# Antibody design against a Rodentibacter DUF551 protein

The target is a DUF551 domain-containing protein from Rodentibacter: MTKENNGWISVEDRLPELDDDGTSESLLLYGSEVFSSHKFRFVGYFNGEEFLTSDSVEMKVTHWHLLPGYPKDED

The starting antibody Fv, numbered sequentially along each chain, is: VH: EVQLVESGGGLVKPGGSLKLSCAASGFTFSDRTMSWVRQTPEKRLEWVATITNNGSKKYYPDSVKGRFTISRDNAKNSLYLQMSSLRSEDTAMYYCARLAAGYGDNVYFDYWGQGTSVTVSS VL: EIVLTQSPALMAASPGEKVTITCSVSLSVDDDYLFWYQQKSETSPKPWIYGTSKLESGVPVRFSGSGSGTSYSLTISSMEAEDAATYYCQQDGDKTMTFGGGTKLEIK

The two are predicted to dock like this:
């Protein structure tokens, strides 16, 4: 049963959608380095097989979240 | 479709050096974390080294730290293991292995090569 | 250091028998998974069970995995001749990885 989890989506429930170039938009990710137990939040993407940091470092990810929309001016 | 082909094994004397290679194909090598795993004559499996997809971090068990160096050349889709100060207990079949994609807390090897044999004997 | 102890080291089973292989972990790691590999003679290990209980593609449904904490098992509900192999468990720790000693399973 899916409950509110501060908006986080488990990778076991659903993977991010891919754009036409075969990668996701930038996402907020929760995970760790592949050989570490220390989890933290970071920005990265999904390439259809792996989650990677913005610098394309492979990461171990359990949850993802959409980034907020870009800021808008009142004008 | 994924293939990992090891080479460079052989017979060496204790104290000697040897460099193993692994040719990768069928996947985007530069996106994947890679490892070496060995199997002793007693059939024990032992993790030997891991290198991140961009090469920025390398990990070793204490048994080989300071003697073995893992490296990669992403332009050539190749993984390497430089072994030095070899000992008889390093005798094993050496496998190139790919770490599975990082879904959840899964840290295991989803593809293994055929192995290359290393014998350290006087 | 994490040590994985498999039991038994060697066993045989007749076709149709239930087989259970255990893997004991010396130190429980929070929210960690256990993995299993099958290795047949003169071949490399194959991933078999991941995430403690999930079957790799192509693994027959007669296989199952279970356990948590320090005690895990691989079960074959009904032994078949093709299941004769050596099975290894594996778990990662912080910046490390450890395999069990293996269980050689033979057909009677």
């Amino acid at each position: 049963m899916t409950k509110e989890n501060n908006g986080w989506i488990s990778v076991e429930d659903r993977l991010p959608e891919l754009d036409d170039d075969g990668t996701s938009e930038s996402l907020l990710l929760y995970g760790s380095e592949v050989f570490s137990s220390h989890k933290f939040r970071f920005v990265g993407y999904f390439n259809g097989e792996e989650f990677l940091t913005s610098d394309s470092v492979e990461m171990k990810v359990t949850h993802w979240h959409l980034l907020p929309g870009y800021p808008k001016d009142e004008d | 479709e994924v293939q990992l082909v090891e080479s460079g094994g052989g017979l060496v004397k204790p104290g000697g050096s040897l460099k193993l290679s692994c040719a990768a194909s069928g996947f985007t090598f530069s996106d994947r974390t890679m490892s070496w795993v060995r199997q002793t004559p007693e059939k024990r499996l032992e993790w030997v080294a891991t290198i991140t997809n961009n090469g920025s971090k390398k990990y070793y068990p204490d048994s080989v730290k300071g003697r073995f160096t893992i490296s990669r050349d992403n332009a050539k889709n190749s993984l390497y293991l430089q072994m030095s100060s070899l000992r008889s207990e390093d005798t094993a079949m050496y496998y190139c292995a790919r770490l599975a994609a990082g879904y959840g807390d899964n840290v295991y090897f989803d593809y293994w090569g055929q192995g290359t044999s290393v014998t350290v004997s006087s | 250091e994490i040590v994985l102890t498999q039991s038994p080291a060697l066993m045989a089973a007749s076709p149709g028998e239930k087989v259970t292989i255990t893997c004991s972990v010396s130190l429980s790691v929070d929210d960690d998974y256990l993995f299993w590999y099958q290795q047949k003679s003169e071949t490399s290990p194959k991933p078999w069970i991941y995430g403690t209980s999930k079957l790799e593609s192509g693994v027959p449904v007669r296989f199952s995995g279970s356990g948590s904490g320090t005690s895990y098992s691989l079960t074959i509900s009904s032994m078949e001749a093709e299941d004769a192999a050596t099975y290894y468990c594996q778990q990662d720790g912080d910046k490390t990885m450890t395999f069990g000693g293996g269980t050689k399973l033979e057909i009677k």

All structures and binding outcomes here are computed predictions, not laboratory measurements.

## CDR-H1, CDR-H2 and CDR-L3

Problem: How do VH N53->K and VL D94->S look against the starting design, our first reference?

Solution: Poor; predicted binding deteriorates sharply. VH N53 hydrogen-bonds to the backbone of target S56 and E58, and VL D94 to that of target S37. The candidate cannot be placed reliably, so the cause is unresolved.

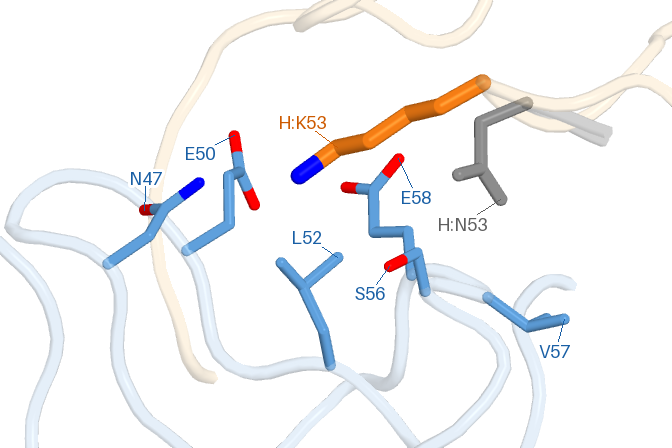
VH N53->K near target S56, V57 and E58, with the old side chain gray, the new orange and target residues blue. The close-ups each come from a single predicted structure, whose polar contacts are dashed; the text follows the consensus of the predictions, so the two can differ.

Problem: What do VH R32->G and Y59->F do to the complex's strength?

Solution: They are predicted to weaken it greatly. VH F59 still rests against target F35, but glycine forfeits arginine's salt bridges to target E49, E50 and E58. Several CDR-H3 contacts also disappear, and a new bridge from VH R98 to target E49 apparently cannot compensate.

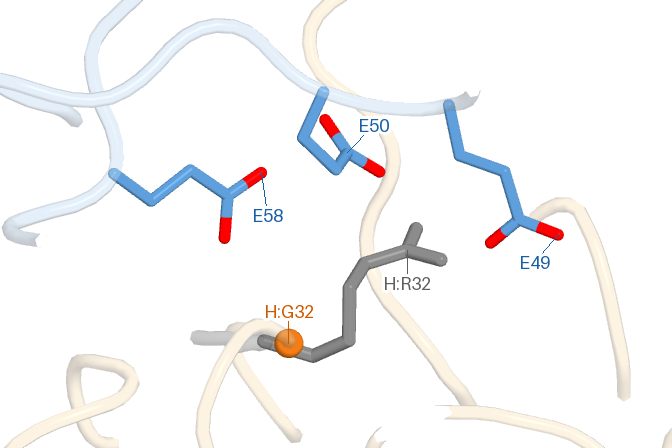
VH R32->G beside target E49, E50 and E58.

Problem: Is VH R32->I a worry for binding?

Solution: No, predicted binding stays about level. Isoleucine gives up the same salt bridges but packs against target E50. Positive charge therefore seems dispensable here, perhaps provided some bulk remains.

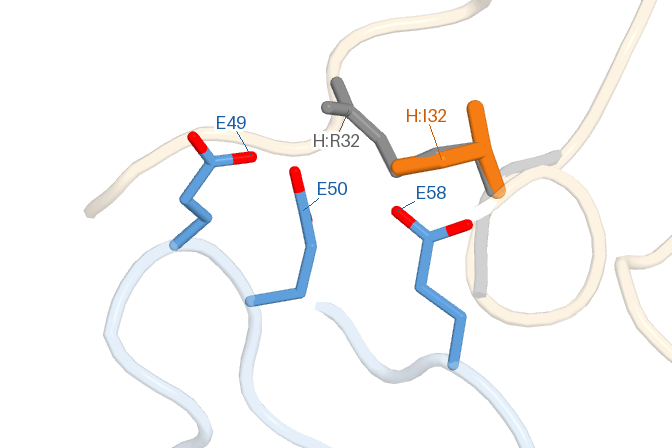
VH R32->I beside target E49, E50 and E58.

Problem: What do VH R32->Y and T33->R do to affinity?

Solution: They reduce predicted affinity greatly, leaving no dependable binding geometry. In the reference, VH T33 hydrogen-bonds to target E58 through both backbone and side chain. Arginine may be too long there, though the tyrosine could also be responsible.

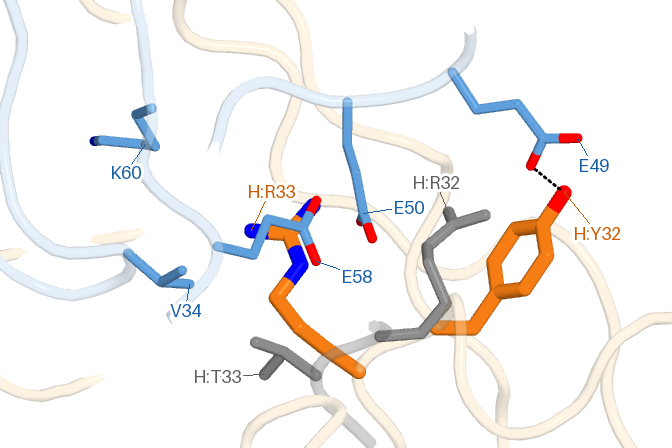
VH R32->Y and T33->R near target E49, E50 and E58.

Problem: Does the candidate with VH N54->D and VL D94->E bind more tightly or more loosely?

Solution: More tightly, by prediction, and it becomes the reference. Either residue at VH 54 only grazes target V57. VL E94 keeps the hydrogen bond to the backbone of target S37 and adds one to its side chain. Glutamate's longer reach may help, but neither change is tested alone.

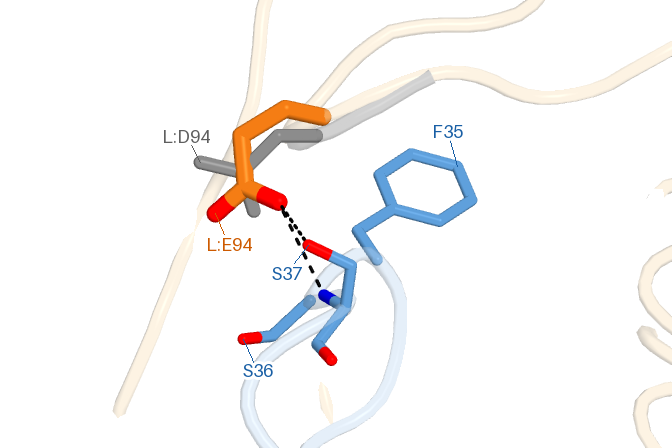
VL D94->E beside target F35, S36 and S37.

## CDR-H3 and the surrounding loops

Problem: Would VH A100->Y bind better or worse than the reference?

Solution: Better, in the model, so it is carried forward. Alanine brushes target E58, while tyrosine brushes target E49. Meanwhile VH A101 leaves target E50 and replaces VH L99 against target V34. The loop may settle differently, but the contacts offer no clear explanation.

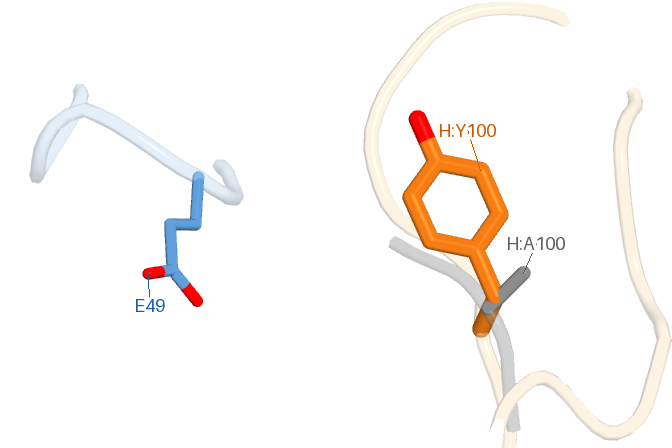
VH A100->Y near target E49.

Problem: How do VH D31->P and G104->E look for binding?

Solution: Poor; predicted binding falls steeply. Proline packs against target E50 but loses the hydrogen bond to target N47, and VH R32 loses its bridge to target E58. VH E104 keeps the backbone bond to target V61 but brings negative charge near target E12. Repulsion plausibly contributes, as might proline's rigidity.

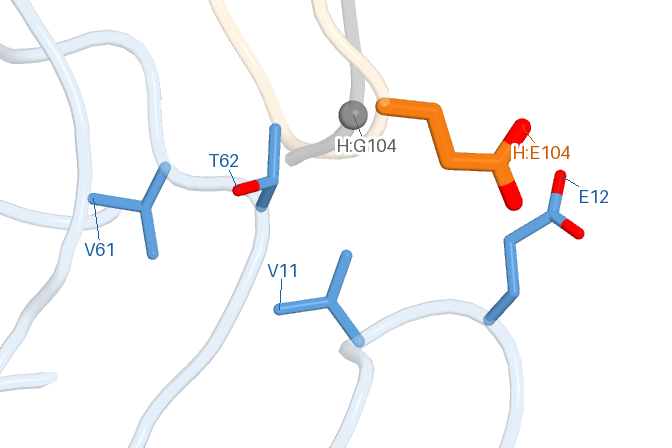
VH G104->E near target E12 and V61.

Problem: What do VH D31->Y and VL D92->A do to the complex's strength?

Solution: Nothing notable is predicted. Tyrosine keeps the packing against target L52, dropping both the bond to target N47 and an unfavorable closeness of like charges with target E50, which may offset each other. VL D92 only skims target K60, so alanine sacrifices little.

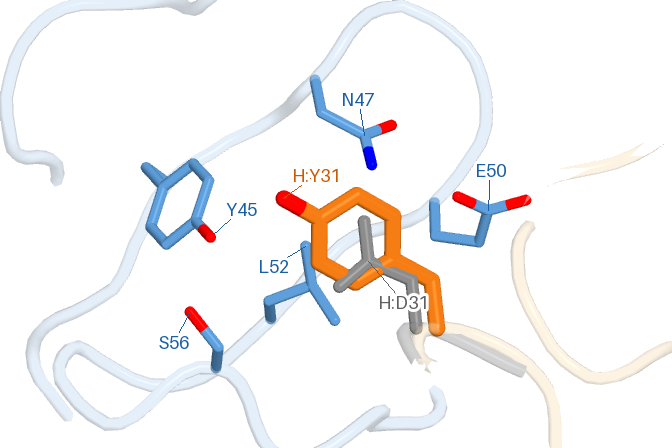
VH D31->Y near target N47, E50 and L52.

Problem: Are VH L99->F and D105->G a worry for binding?

Solution: Yes, binding is predicted to worsen. Phenylalanine packs against target V34 and F35, which leucine only brushes, but VH A101 and V107 lose their respective contacts there. Glycine removes the salt bridge to target K39, although VL D92 gains one to target K60. Crowding or the lost charge could be responsible.

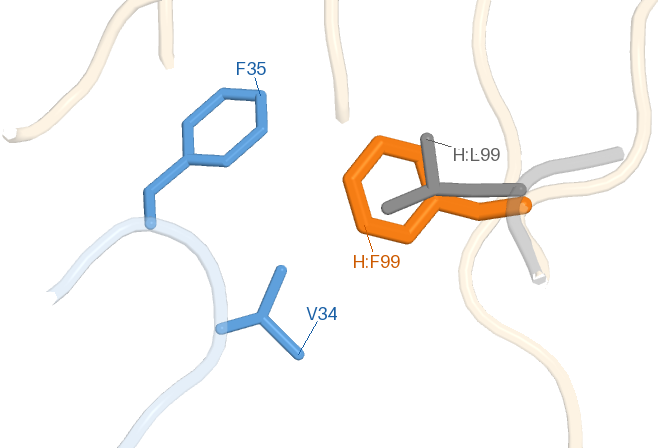
VH L99->F beside target V34 and F35.

Problem: What do VH A101->L and Y103->G do to affinity?

Solution: They raise predicted affinity, making this the new reference. Leucine keeps alanine's contact with target V34 and also reaches target E58. Glycine surrenders tyrosine's packing against target V11, L15, F46 and F51, so filling that hydrophobic patch seems optional. A more flexible loop may help seat the leucine, though the two effects cannot be separated.

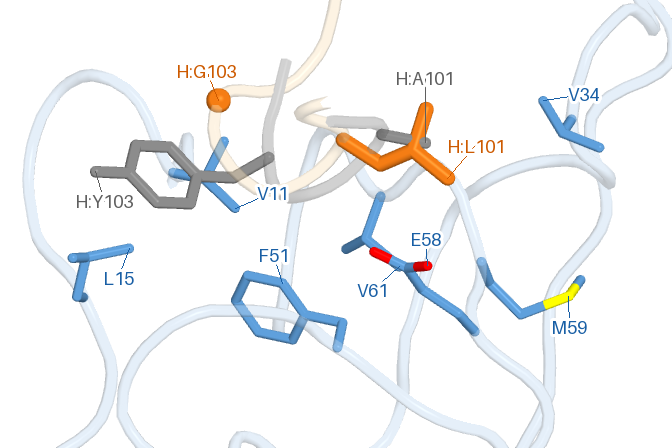
VH A101->L and Y103->G among target V11, L15, V34, F51 and E58.

Problem: Does VL K95->N bind more tightly or more loosely?

Solution: Neither; it is expected to bind about as well. Both residues hydrogen-bond to target F35 backbone to backbone, which probably makes the side chain unimportant.

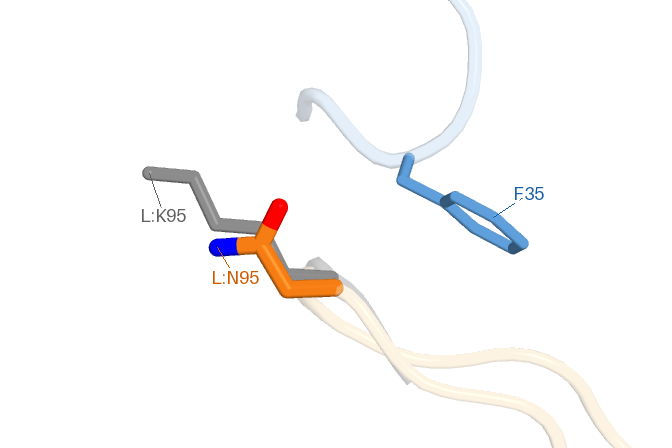
VL K95->N beside target F35.

Problem: Would VH G102->Y bind better or worse than the reference?

Solution: Worse, by prediction. Glycine lies lightly against target V11, E49, E50 and F51, whereas tyrosine only grazes target E12. VH L101 gains contact with target K60, but VL Y33 stops packing against target E12. The ring may force the loop to shift.

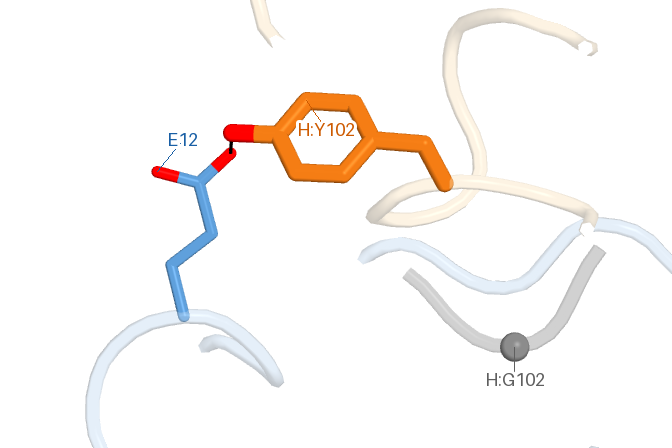
VH G102->Y near target E12, with the old binder laid onto the new pose.

## CDR-H1, CDR-H2 and the light-chain loops

Problem: How do VH D31->Y and VL T96->S look for binding?

Solution: Unremarkable, with predicted binding about unchanged. Tyrosine again keeps the contact with target L52 while losing the bond to target N47. Threonine and serine both make only glancing contact with target F35.

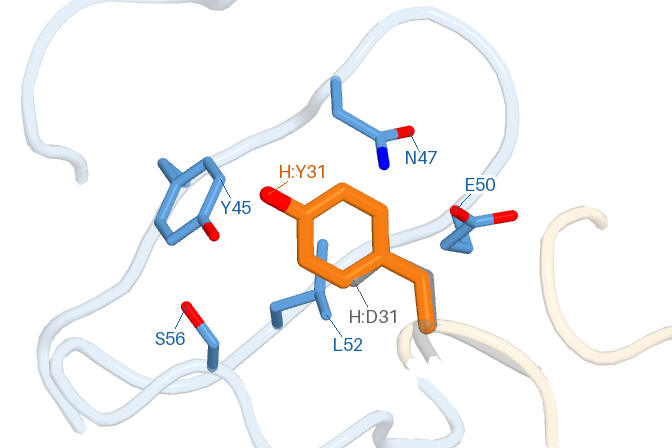
VH D31->Y near target N47 and L52.

Problem: What do VH D31->Q and Y59->H do to the complex's strength?

Solution: Little, in the model. Glutamine keeps aspartate's contacts and adds a hydrogen bond to target Y45. Histidine stays against target F35 but loses tyrosine's packing and hydrogen bond with target V34. Salt bridges to target K39 and E12 also lapse, so gains and losses may balance.

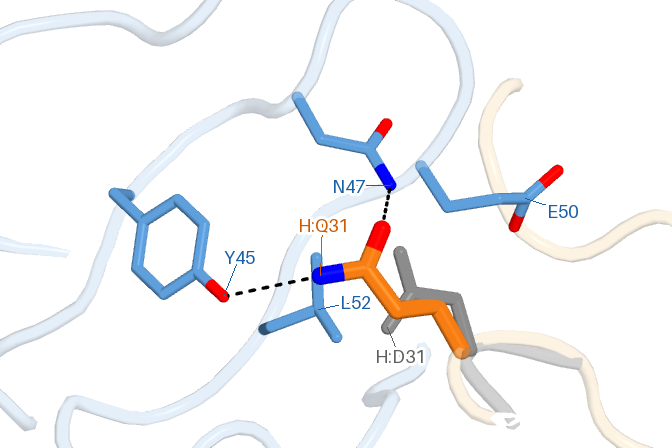
VH D31->Q near target Y45, N47 and L52.

Problem: Are VH R32->Q and T50->E a worry for binding?

Solution: Yes, predicted binding is far worse, and the arrangement of the complex becomes uncertain. In the reference, VH R32 bridges the target's glutamates and VH T50 packs against target F35. Since isoleucine is tolerated at VH 32, charge beside that nonpolar ring is a plausible, unproven cause.

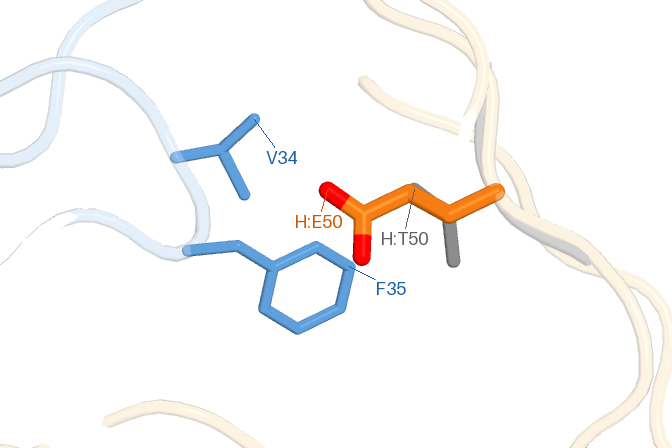
VH T50->E near target V34 and F35, with the candidate laid onto the earlier design's pose.

Problem: What does VH D31->Y alone do to affinity?

Solution: It leaves predicted affinity about the same. The packing against target L52 persists and the hydrogen bond to target N47 goes, supporting the view that this bond is expendable.

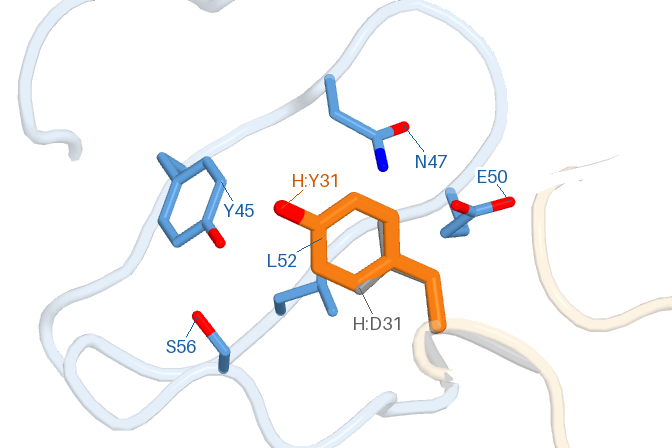
VH D31->Y near target N47 and L52.

Problem: Does the candidate with VL Y33->R and G93->V bind more tightly or more loosely?

Solution: Neither; predicted binding is similar. Arginine loses tyrosine's hydrogen bond and packing with target E12 and forms no lasting salt bridge. Valine loses glycine's faint contact with target F35, and CDR-L3 loses bonds to the backbone of target F35 and S37. The contacts do not explain this tolerance.

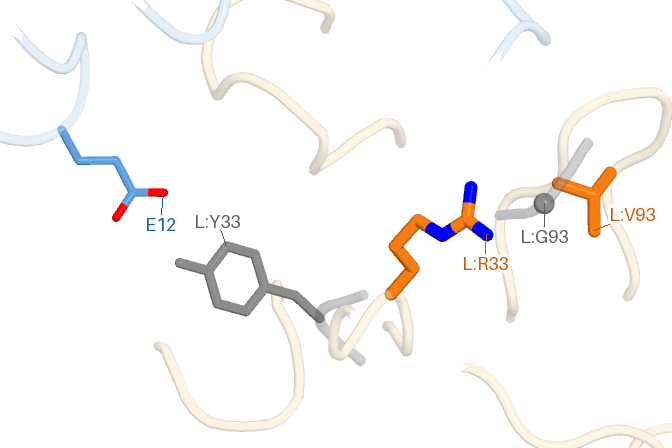
VL Y33->R and G93->V, with target E12.

## The whole interface

The best design carries VH N54->D, A100->Y, A101->L and Y103->G with VL D94->E, and is predicted to bind far better than the start, with a confidently modelled interface: VH: EVQLVESGGGLVKPGGSLKLSCAASGFTFSDRTMSWVRQTPEKRLEWVATITNDGSKKYYPDSVKGRFTISRDNAKNSLYLQMSSLRSEDTAMYYCARLYLGGGDNVYFDYWGQGTSVTVSS VL: EIVLTQSPALMAASPGEKVTITCSVSLSVDDDYLFWYQQKSETSPKPWIYGTSKLESGVPVRFSGSGSGTSYSLTISSMEAEDAATYYCQQDGEKTMTFGGGTKLEIK

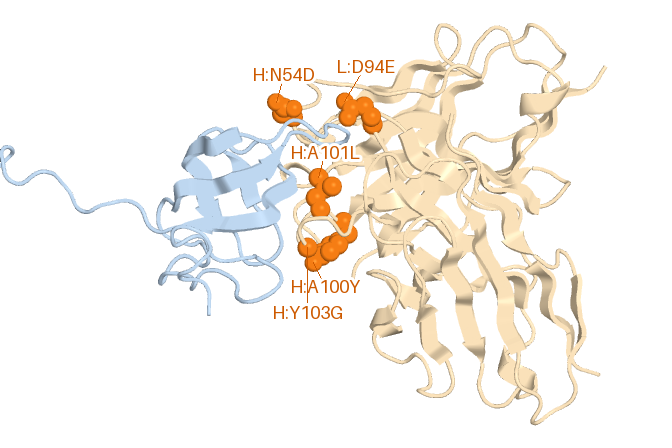
The final complex, with the target pale blue, the binder pale orange and changed side chains as orange spheres.

The predictions favor a largely uncharged cradle for target V34 and F35, built from VH W47, T50, Y59 and L101 with VL M97. They favor small hydrogen-bonding residues, VH T33 and N53, at target E58, and arginine or isoleucine at VH 32 beside target E50.

In CDR-H3, they favor tyrosine at 100, leucine at 101 and glycines at 102 to 104, with VH G104 bonding to the backbone of target V61. VL E94 suits target S37. Salt bridges from VH K57, VH D105 and VL K54 to target E33, K39 and E12, respectively, complete the interface, though the last two may be dispensable. VH 31 accepts aspartate, tyrosine or glutamine, and VL 95 accepts lysine or asparagine.

The clearest thing to avoid is a bulky ring at VH 102. Evidence from paired changes also cautions against glycine at VH 32, long basic residues at VH 33 or 53, and glutamate at VH 50 or 104.